Biochemist: The target is a DUF1987 domain-containing protein from an unclassified Pseudomonas: MENFYIEATATSPEVDFRFDQNLLAMKGESYPENAAAFYAPIVQQLREYLGSREDAQITANIALAYFNSSSTKMLFSIFDALDQAAQMGNRVEVNWYHDEEDETIFEFGEELKADFTAIIFNDHAIAS

The starting antibody Fv is: VH: EVQLVESGGGLVQPGGSLRLSCAASGFTLSDYAMHWVRQAPGQGLEWVAYINLGESITSYADSVKGRFTISADTSKNTAYLQMNSLRAEDTAVYYCARDLYSTHVPAGFDHMGYWGQGTLVTVSS VL: DIQMTQSPSSLSASVGDRVTITCRASQSIIKALAWYQQKPGKAPKLLIYSASKLQSGVPSRFSGSRSGTDFTLTISSLQPEDFATYYCQQDGLETFTYTFGQGTKVEIK

Folding the sequences together gives this model.
């Protein structure tokens, strides 16, 4: 599969999926006008990549400074795909970055950790 | 207090049009996602349409795509359902409903926490 | 669209009985499922959201659970006010589509 890249905008994150390195990244803020249209190719590429891997070591770095309710739905779908890949025998490590003072993003990360138990979930509080 | 009041129901002939209104009070319409849900006489619930005005997202059940349009007017704090090319099977009580949580928070599942009392639409020749 | 298969379509029970209603999703919906109660001539009322969270003001005899794509509503000890029709409803996540189960009518035995 070819690597997959979307440049950040003011309302949507950078997406940098380096499939040849098993390295997945999302960074920025997420409140795109049409979350379904923005995330559809992302989720499709992610599911295809993860379905083609076994015994892989996969790292996902997620650094979203803000995200709205529609983006939250997409994050649940992304984490479900990562968790299913982990259940199929891959080692899937997810690094969750947030401002140390942002309780909302931290608490959402704790919900993801509780719901998706096959992945290795690492919380990273970043000093402002 | 959150309140939703539907209006605009009535008797209409097949092929006709009708616009339903959902007047909202106790909250700002653009902060929440809204639904229309219908129930034909003696039947179960059928989701019809969704609007998230703040995020510019709309979606429709396959049974109404191309015939129904959901919209909102923030100055009137009112959501609408424009129903065109009406058919007998569109006969139902139409409810509007609001999600439990604001669209501004990362709470990603839509749960219809507040409902109006419904307005009856009868499509009959 | 995701299909929700709700069972049974109706049941008869006595006050004090334990009642179980199930919904099966045709594909993964994670925990994106709600349960509603509806009495004749009334709007539906939200009971359970996110598969297992109890809505404010709902009695603790109601509970929800999930096992994969199978979801269960349980009434631990049926009360006279619990005779109603119950619906599950899924959130389609990235598709922003929603589907109700066909309903389960709970009747007096």
């Amino acid at each position: 599969m070819e690597n997959f890249y979307i440049e950040a905008t003011a309302t949507s994150p950078e997406v940098d999926f380096r499939f040849d390195q098993n390295l997945l990244a999302m960074k920025g803020e997420s409140y795109p006008e049409n979350a379904a249209a923005f995330y559809a190719p992302i989720v499709q590429q992610l599911r295809e990549y993860l379905g083609s891997r076994e015994d892989a070591q996969i790292t996902a770095n997620i650094a979203l400074a803000y995200f709205n309710s529609s983006s939250t739905k997409m994050l649940f779908s992304i984490f479900d795909a990562l968790d299913q890949a982990a259940q199929m025998g891959n080692r899937v490590e997810v690094n969750w970055y947030h401002d140390e003072e942002d309780e909302t993003i931290f608490e959402f990360g704790e919900e993801l950790k509780a719901d998706f138990t096959a992945i290795i979930f690492n919380d990273h509080a970043i000093a402002s | 207090e959150v309140q939703l009041v539907e209006s605009g129901g009535g008797l209409v002939q097949p092929g006709g049009s009708l616009r339903l209104s959902c007047a909202a009070s106790g909250f700002t319409l653009s902060d929440y996602a809204m639904h229309w849900v219908r129930q034909a006489p003696g039947q179960g619930l059928e989701w019809v349409a969704y609007i998230n005005l703040g995020e510019s997202i709309t979606s429709y059940a396959d049974s109404v795509k191309g015939r129904f349009t959901i919209s909102a007017d923030t100055s009137k704090n009112t959501a609408y359902l424009q129903m065109n090319s009406l058919r007998a099977e569109d006969t139902a009580v139409y409810y509007c409903a609001r999600d439990l949580y604001s669209t501004h928070v990362p709470a990603g599942f839509d749960h219809m926490g507040y409902w109006g009392q419904g307005t009856l639409v009868t499509v009959s020749s | 669209d995701i299909q929700m298969t709700q069972s049974p379509s109706s049941l008869s029970a006595s006050v004090g009985d334990r009642v179980t209603i199930t919904c099966r999703a045709s594909q993964s919906i994670i925990k994106a499922l709600a349960w509603y109660q509806q009495k004749p001539g009334k709007a539906p009322k939200l009971l359970i959201y996110s598969a297992s969270k109890l809505q404010s003001g709902v009695p603790s005899r109601f509970s929800g659970s999930r096992s994969g794509t199978d979801f269960t509503l349980t009434i631990s000890s049926l009360q006279p006010e619990d005779f109603a029709t119950y619906y599950c409803q899924q959130d389609g996540l990235e598709t922003f589509t929603y589907t109700f189960g066909q309903g389960t009518k709970v009747e007096i035995k």

Structural biologist: Every structure and change in binding we discuss is computed, not measured.

Biochemist: Numbering sequentially along each chain, what does light-chain D91N do?

Structural biologist: Predicted affinity is about the same, so the starting design remains the incumbent. This CDR-L3 residue trades its salt bridge with target K73 for a hydrogen bond, and heavy-chain D110 also loses its bridge to that lysine. A neutral polar partner apparently suffices at position 91.

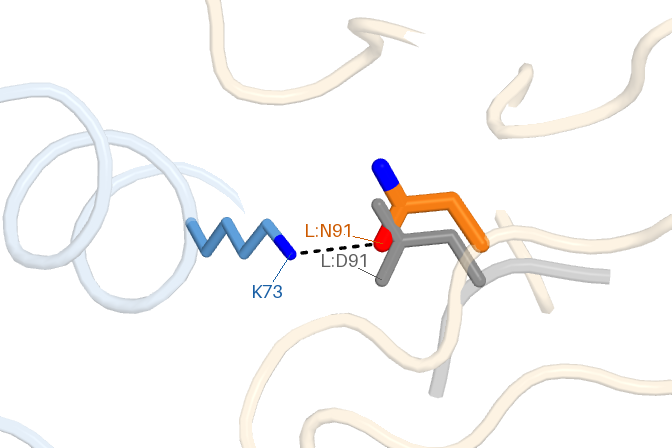
Light-chain D91N beside target K73, with the old side chain gray, the new one orange and target residues blue. The close-ups each come from a single predicted structure, whose polar contacts are dashed; some don't hold up in repeat predictions, and the text doesn't count them.

Biochemist: And heavy-chain A107G, in CDR-H3?

Structural biologist: Predicted affinity increases, and the mutation is kept. Alanine only grazes target T72, whereas glycine hydrogen-bonds to it through the backbone. Removing the methyl group may let the loop settle closer.

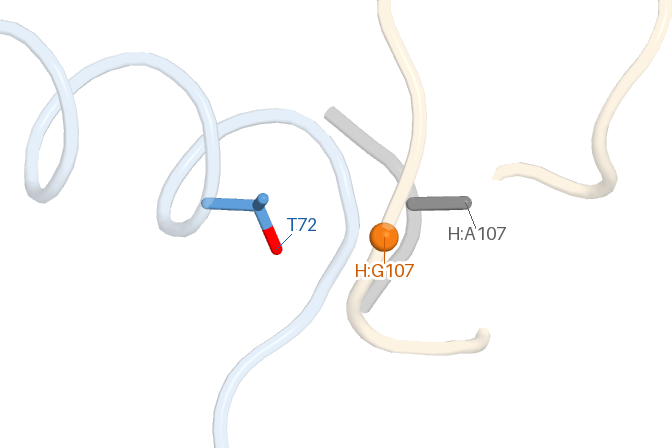
Heavy-chain A107G with target T72.

Biochemist: What happens with light-chain K31P?

Structural biologist: It is computed to be unfavorable and is dropped. The CDR-L1 lysine lies against target F76 and forms salt bridges with target E111 and D115; proline merely rests against D115. Light-chain K53 picks up a bridge to E111, but that seems not to replace a long, positive side chain at this acidic patch.

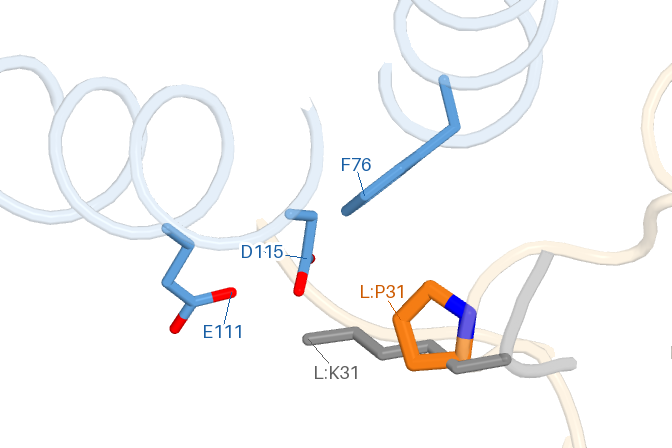
Light-chain K31P with target F76, E111 and D115.

Biochemist: How about heavy-chain Y50N, in CDR-H2?

Structural biologist: Predicted affinity holds steady, and the incumbent stays. Tyrosine only brushes target S70, and asparagine has no lasting contact. Heavy-chain E55 gains contacts with target N68, S69 and S70, while heavy-chain V105 loses its backbone hydrogen bond to S69, so the changes may cancel.

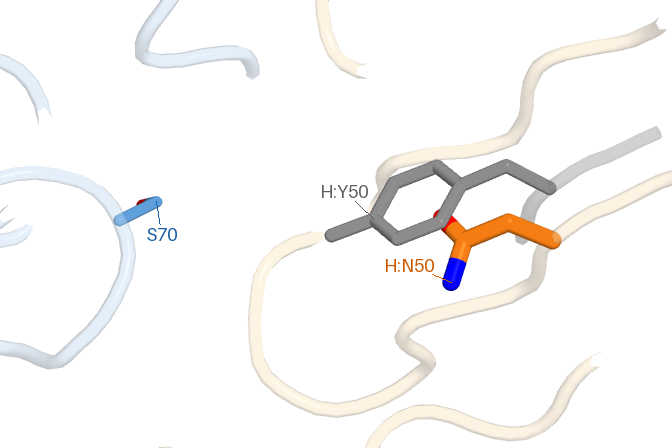
Heavy-chain Y50N with target S70.

Biochemist: The next round combines heavy-chain I57V/light-chain S28D. How does it fare?

Structural biologist: It is a poorer predicted binder, so neither is kept. In CDR-H2, isoleucine rests on target N34, while the shorter valine just skims target S70. In CDR-L1, serine's hydrogen bond to target D80 gives way to a negative charge beside that acid. Heavy-chain E55 again gains contacts as V105 loses its backbone bond. Repulsion and lost packing are both plausible causes, and this round cannot separate them.

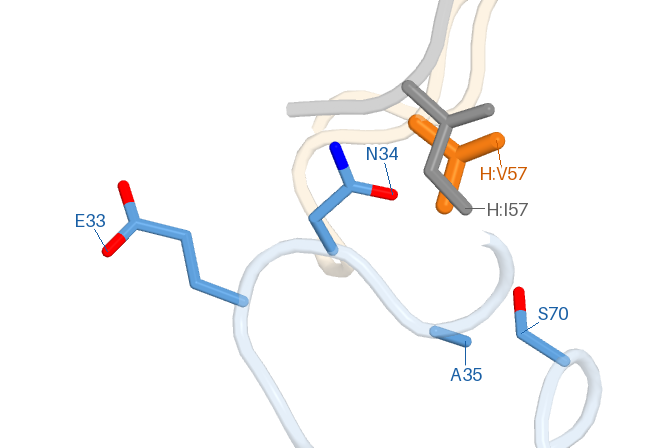
Heavy-chain I57V with target E33, N34, A35 and S70.

Biochemist: What about heavy-chain S56Y?

Structural biologist: The predicted effect is neutral, so serine stays. Both residues touch target E33 from CDR-H2, but only serine hydrogen-bonds to it. Contact with the larger ring may offset the missing bond.

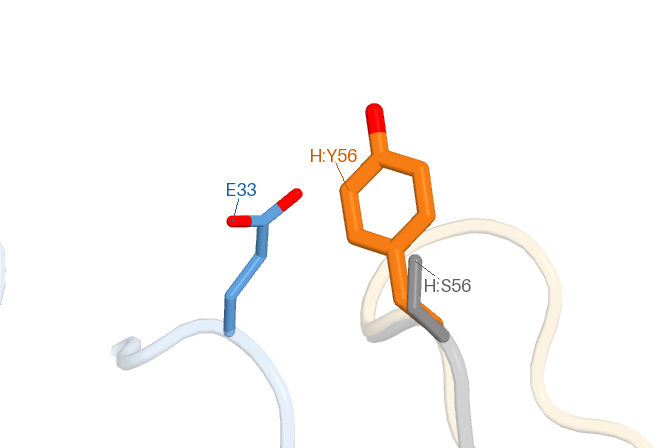
Heavy-chain S56Y with target E33.

Biochemist: And light-chain E94D, in CDR-L3?

Structural biologist: Predicted affinity falls, and glutamate is retained. It forms a salt bridge with target R47, hydrogen-bonds to target S77 and leans on target M74. Aspartate keeps only the M74 contact, and light-chain K31 also comes away from target F76. The charge is unchanged, so reach probably matters.

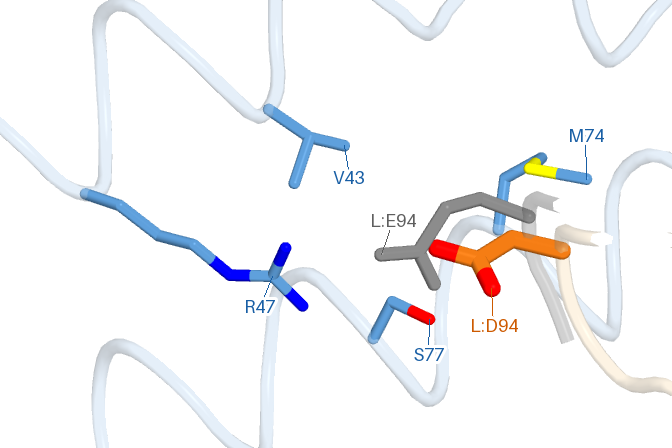
Light-chain E94D with target V43, R47, M74 and S77.

Biochemist: What comes of heavy-chain T103V/light-chain F96M?

Structural biologist: Predicted affinity decreases, and the incumbent stands. The CDR-L3 phenylalanine nestles among target A36, S70, K73 and M74, while methionine reaches only K73 and M74. In CDR-H3, the new valine still makes a backbone hydrogen bond to target S69, though heavy-chain V105 loses its own. I suspect the missing ring, but neither mutation is tested alone.

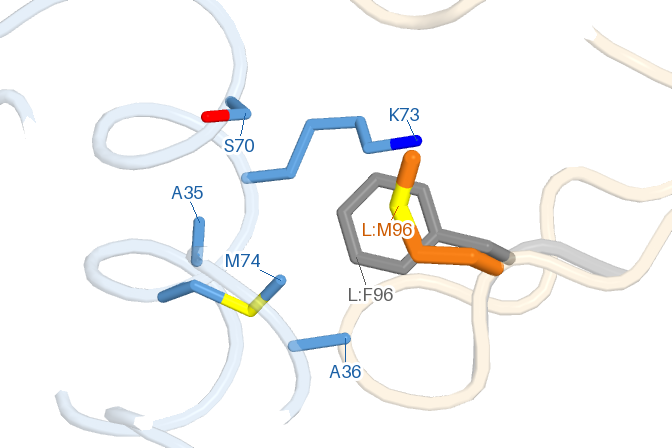
Light-chain F96M with target A35, A36, S70, K73 and M74.

Biochemist: And heavy-chain T103I by itself?

Structural biologist: There is little change in predicted affinity, and threonine stays. Both residues hydrogen-bond to target S69 backbone to backbone, which may explain why the side chain can vary.

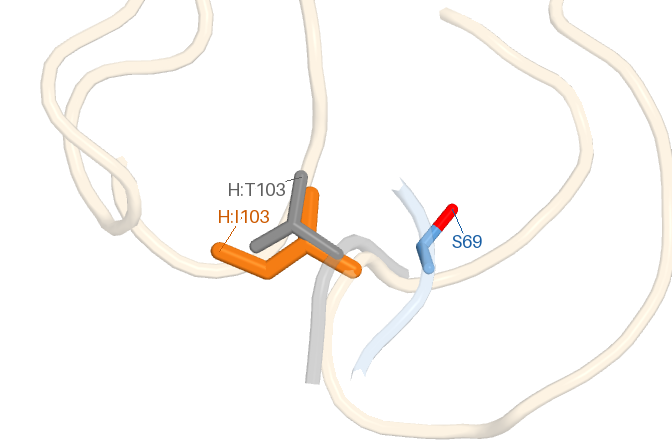
Heavy-chain T103I with target S69.

Biochemist: What does light-chain D91P do?

Structural biologist: Predicted affinity falls sharply, so it is discarded. The salt bridge to target K73 disappears, and proline makes no stable target contact. Heavy-chain V105 loses its bond to target S69, although light-chain K53 gains a bridge to target E111. Since asparagine is tolerated, the likely cost is losing polar contact altogether or distorting the loop, rather than losing charge.

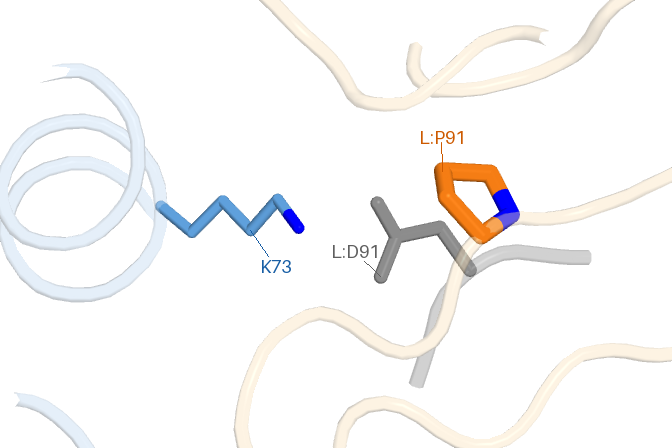
Light-chain D91P with target K73.

Biochemist: How does light-chain S28R/I30V fare?

Structural biologist: It is a better predicted binder and becomes the incumbent. Where serine hydrogen-bonds to target D80, arginine forms a salt bridge and also reaches target Q84, lying against it and hydrogen-bonding. Valine preserves isoleucine's contacts with target F76, D80 and F116, and light-chain D91 now presses against target K73. Complementary charge is an appealing explanation, but the gain belongs to the pair.

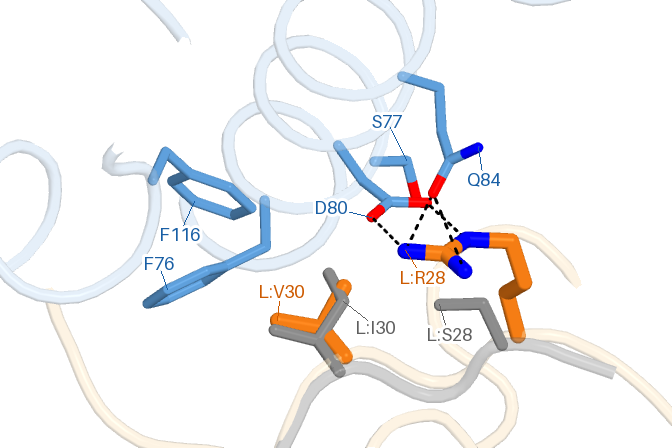
Light-chain S28R/I30V with target F76, S77, D80, Q84 and F116.

Biochemist: What about heavy-chain N52R, in CDR-H2?

Structural biologist: Predicted affinity rises, and the mutation is carried forward. Asparagine has no persistent target contact, whereas arginine hydrogen-bonds to target S69 and sits against target S70. Its length presumably spans the gap. Heavy-chain I57 also settles against target N34.

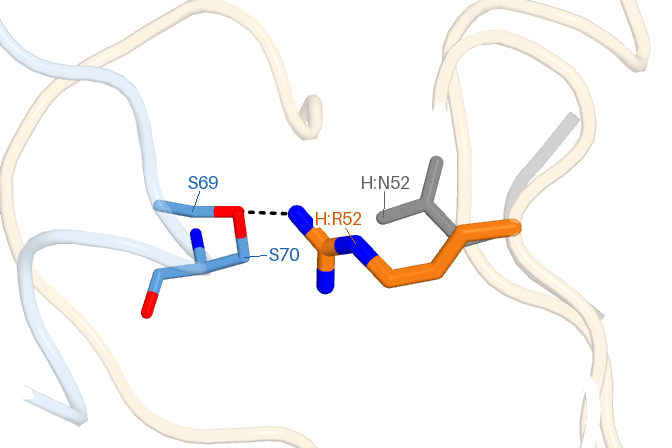
Heavy-chain N52R with target S69 and S70.

Biochemist: And light-chain G92D/T97I?

Structural biologist: The predicted effect is positive, so both join the incumbent. Neither CDR-L3 position holds a target contact before or after, so their own contacts do not explain it. Light-chain L93 gains packing against target K73, and light-chain E94 against target S77, perhaps through a shift in the loop.

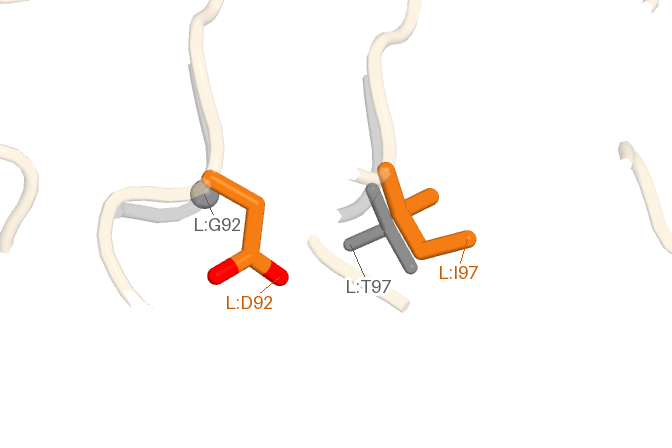
Light-chain G92D/T97I, with no target residue near enough to draw.

Biochemist: What does heavy-chain G108D do?

Structural biologist: Predicted affinity is essentially unchanged, and glycine stays. It lightly touches target T72 and K73 from CDR-H3, while aspartate puts a like charge near target E111. Heavy-chain S56 gains backbone hydrogen bonds with target E33 and N34, possibly offsetting the repulsion.

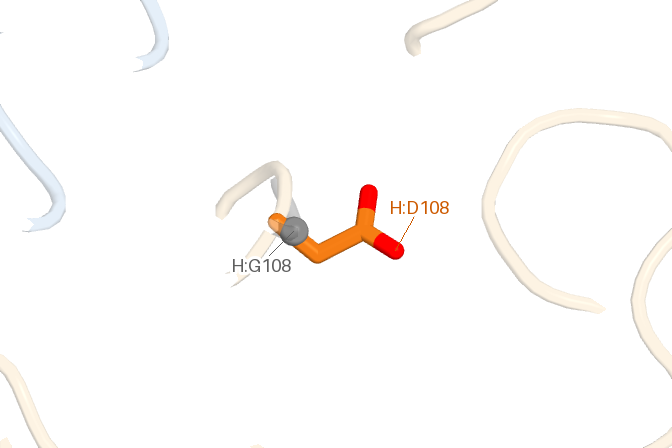
Heavy-chain G108D, with no target residue near enough to draw.

Biochemist: Which design is best overall?

Structural biologist: The one carrying heavy-chain N52R/A107G and light-chain S28R/I30V/G92D/T97I. It is a far better predicted binder than the start, with a confidently modelled interface.

Its sequence is: VH: EVQLVESGGGLVQPGGSLRLSCAASGFTLSDYAMHWVRQAPGQGLEWVAYIRLGESITSYADSVKGRFTISADTSKNTAYLQMNSLRAEDTAVYYCARDLYSTHVPGGFDHMGYWGQGTLVTVSS VL: DIQMTQSPSSLSASVGDRVTITCRASQRIVKALAWYQQKPGKAPKLLIYSASKLQSGVPSRFSGSRSGTDFTLTISSLQPEDFATYYCQQDDLETFIYTFGQGTKVEIK

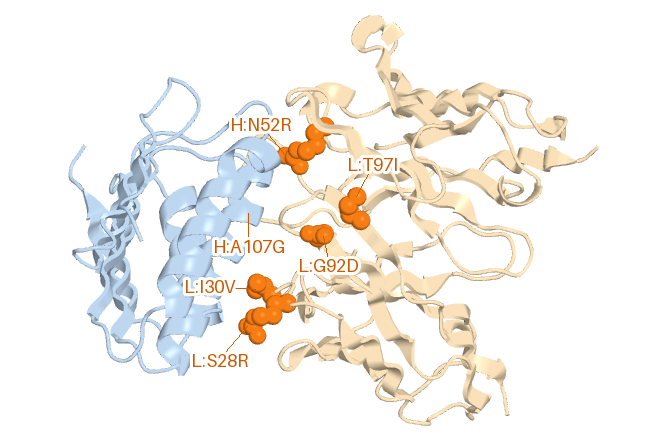
The whole final complex, with the target pale blue, the binder pale orange and side chains that differ from the start as orange spheres.

Biochemist: So what does this target want from a binder?

Structural biologist: The predictions favor complementary charges with enough reach: light-chain R28 facing target D80, light-chain K31 facing target E111 and D115, and light-chain E94 facing target R47. Around target K73, they favor an acidic or neutral polar residue at light-chain 91 and probably an aromatic ring at light-chain 96. Heavy-chain D110 also pairs with that lysine, while heavy-chain P106 and F109 cover target F67 and F76, respectively, though these positions go untested.

Along target S69 to T72, they favor a long hydrogen-bond donor at heavy-chain 52 and close backbone contact from CDR-H3, with glycine at heavy-chain 107. They argue against proline at light-chain 31 or 91, a shorter acid at light-chain 94 and, less certainly, a negative charge beside target D80.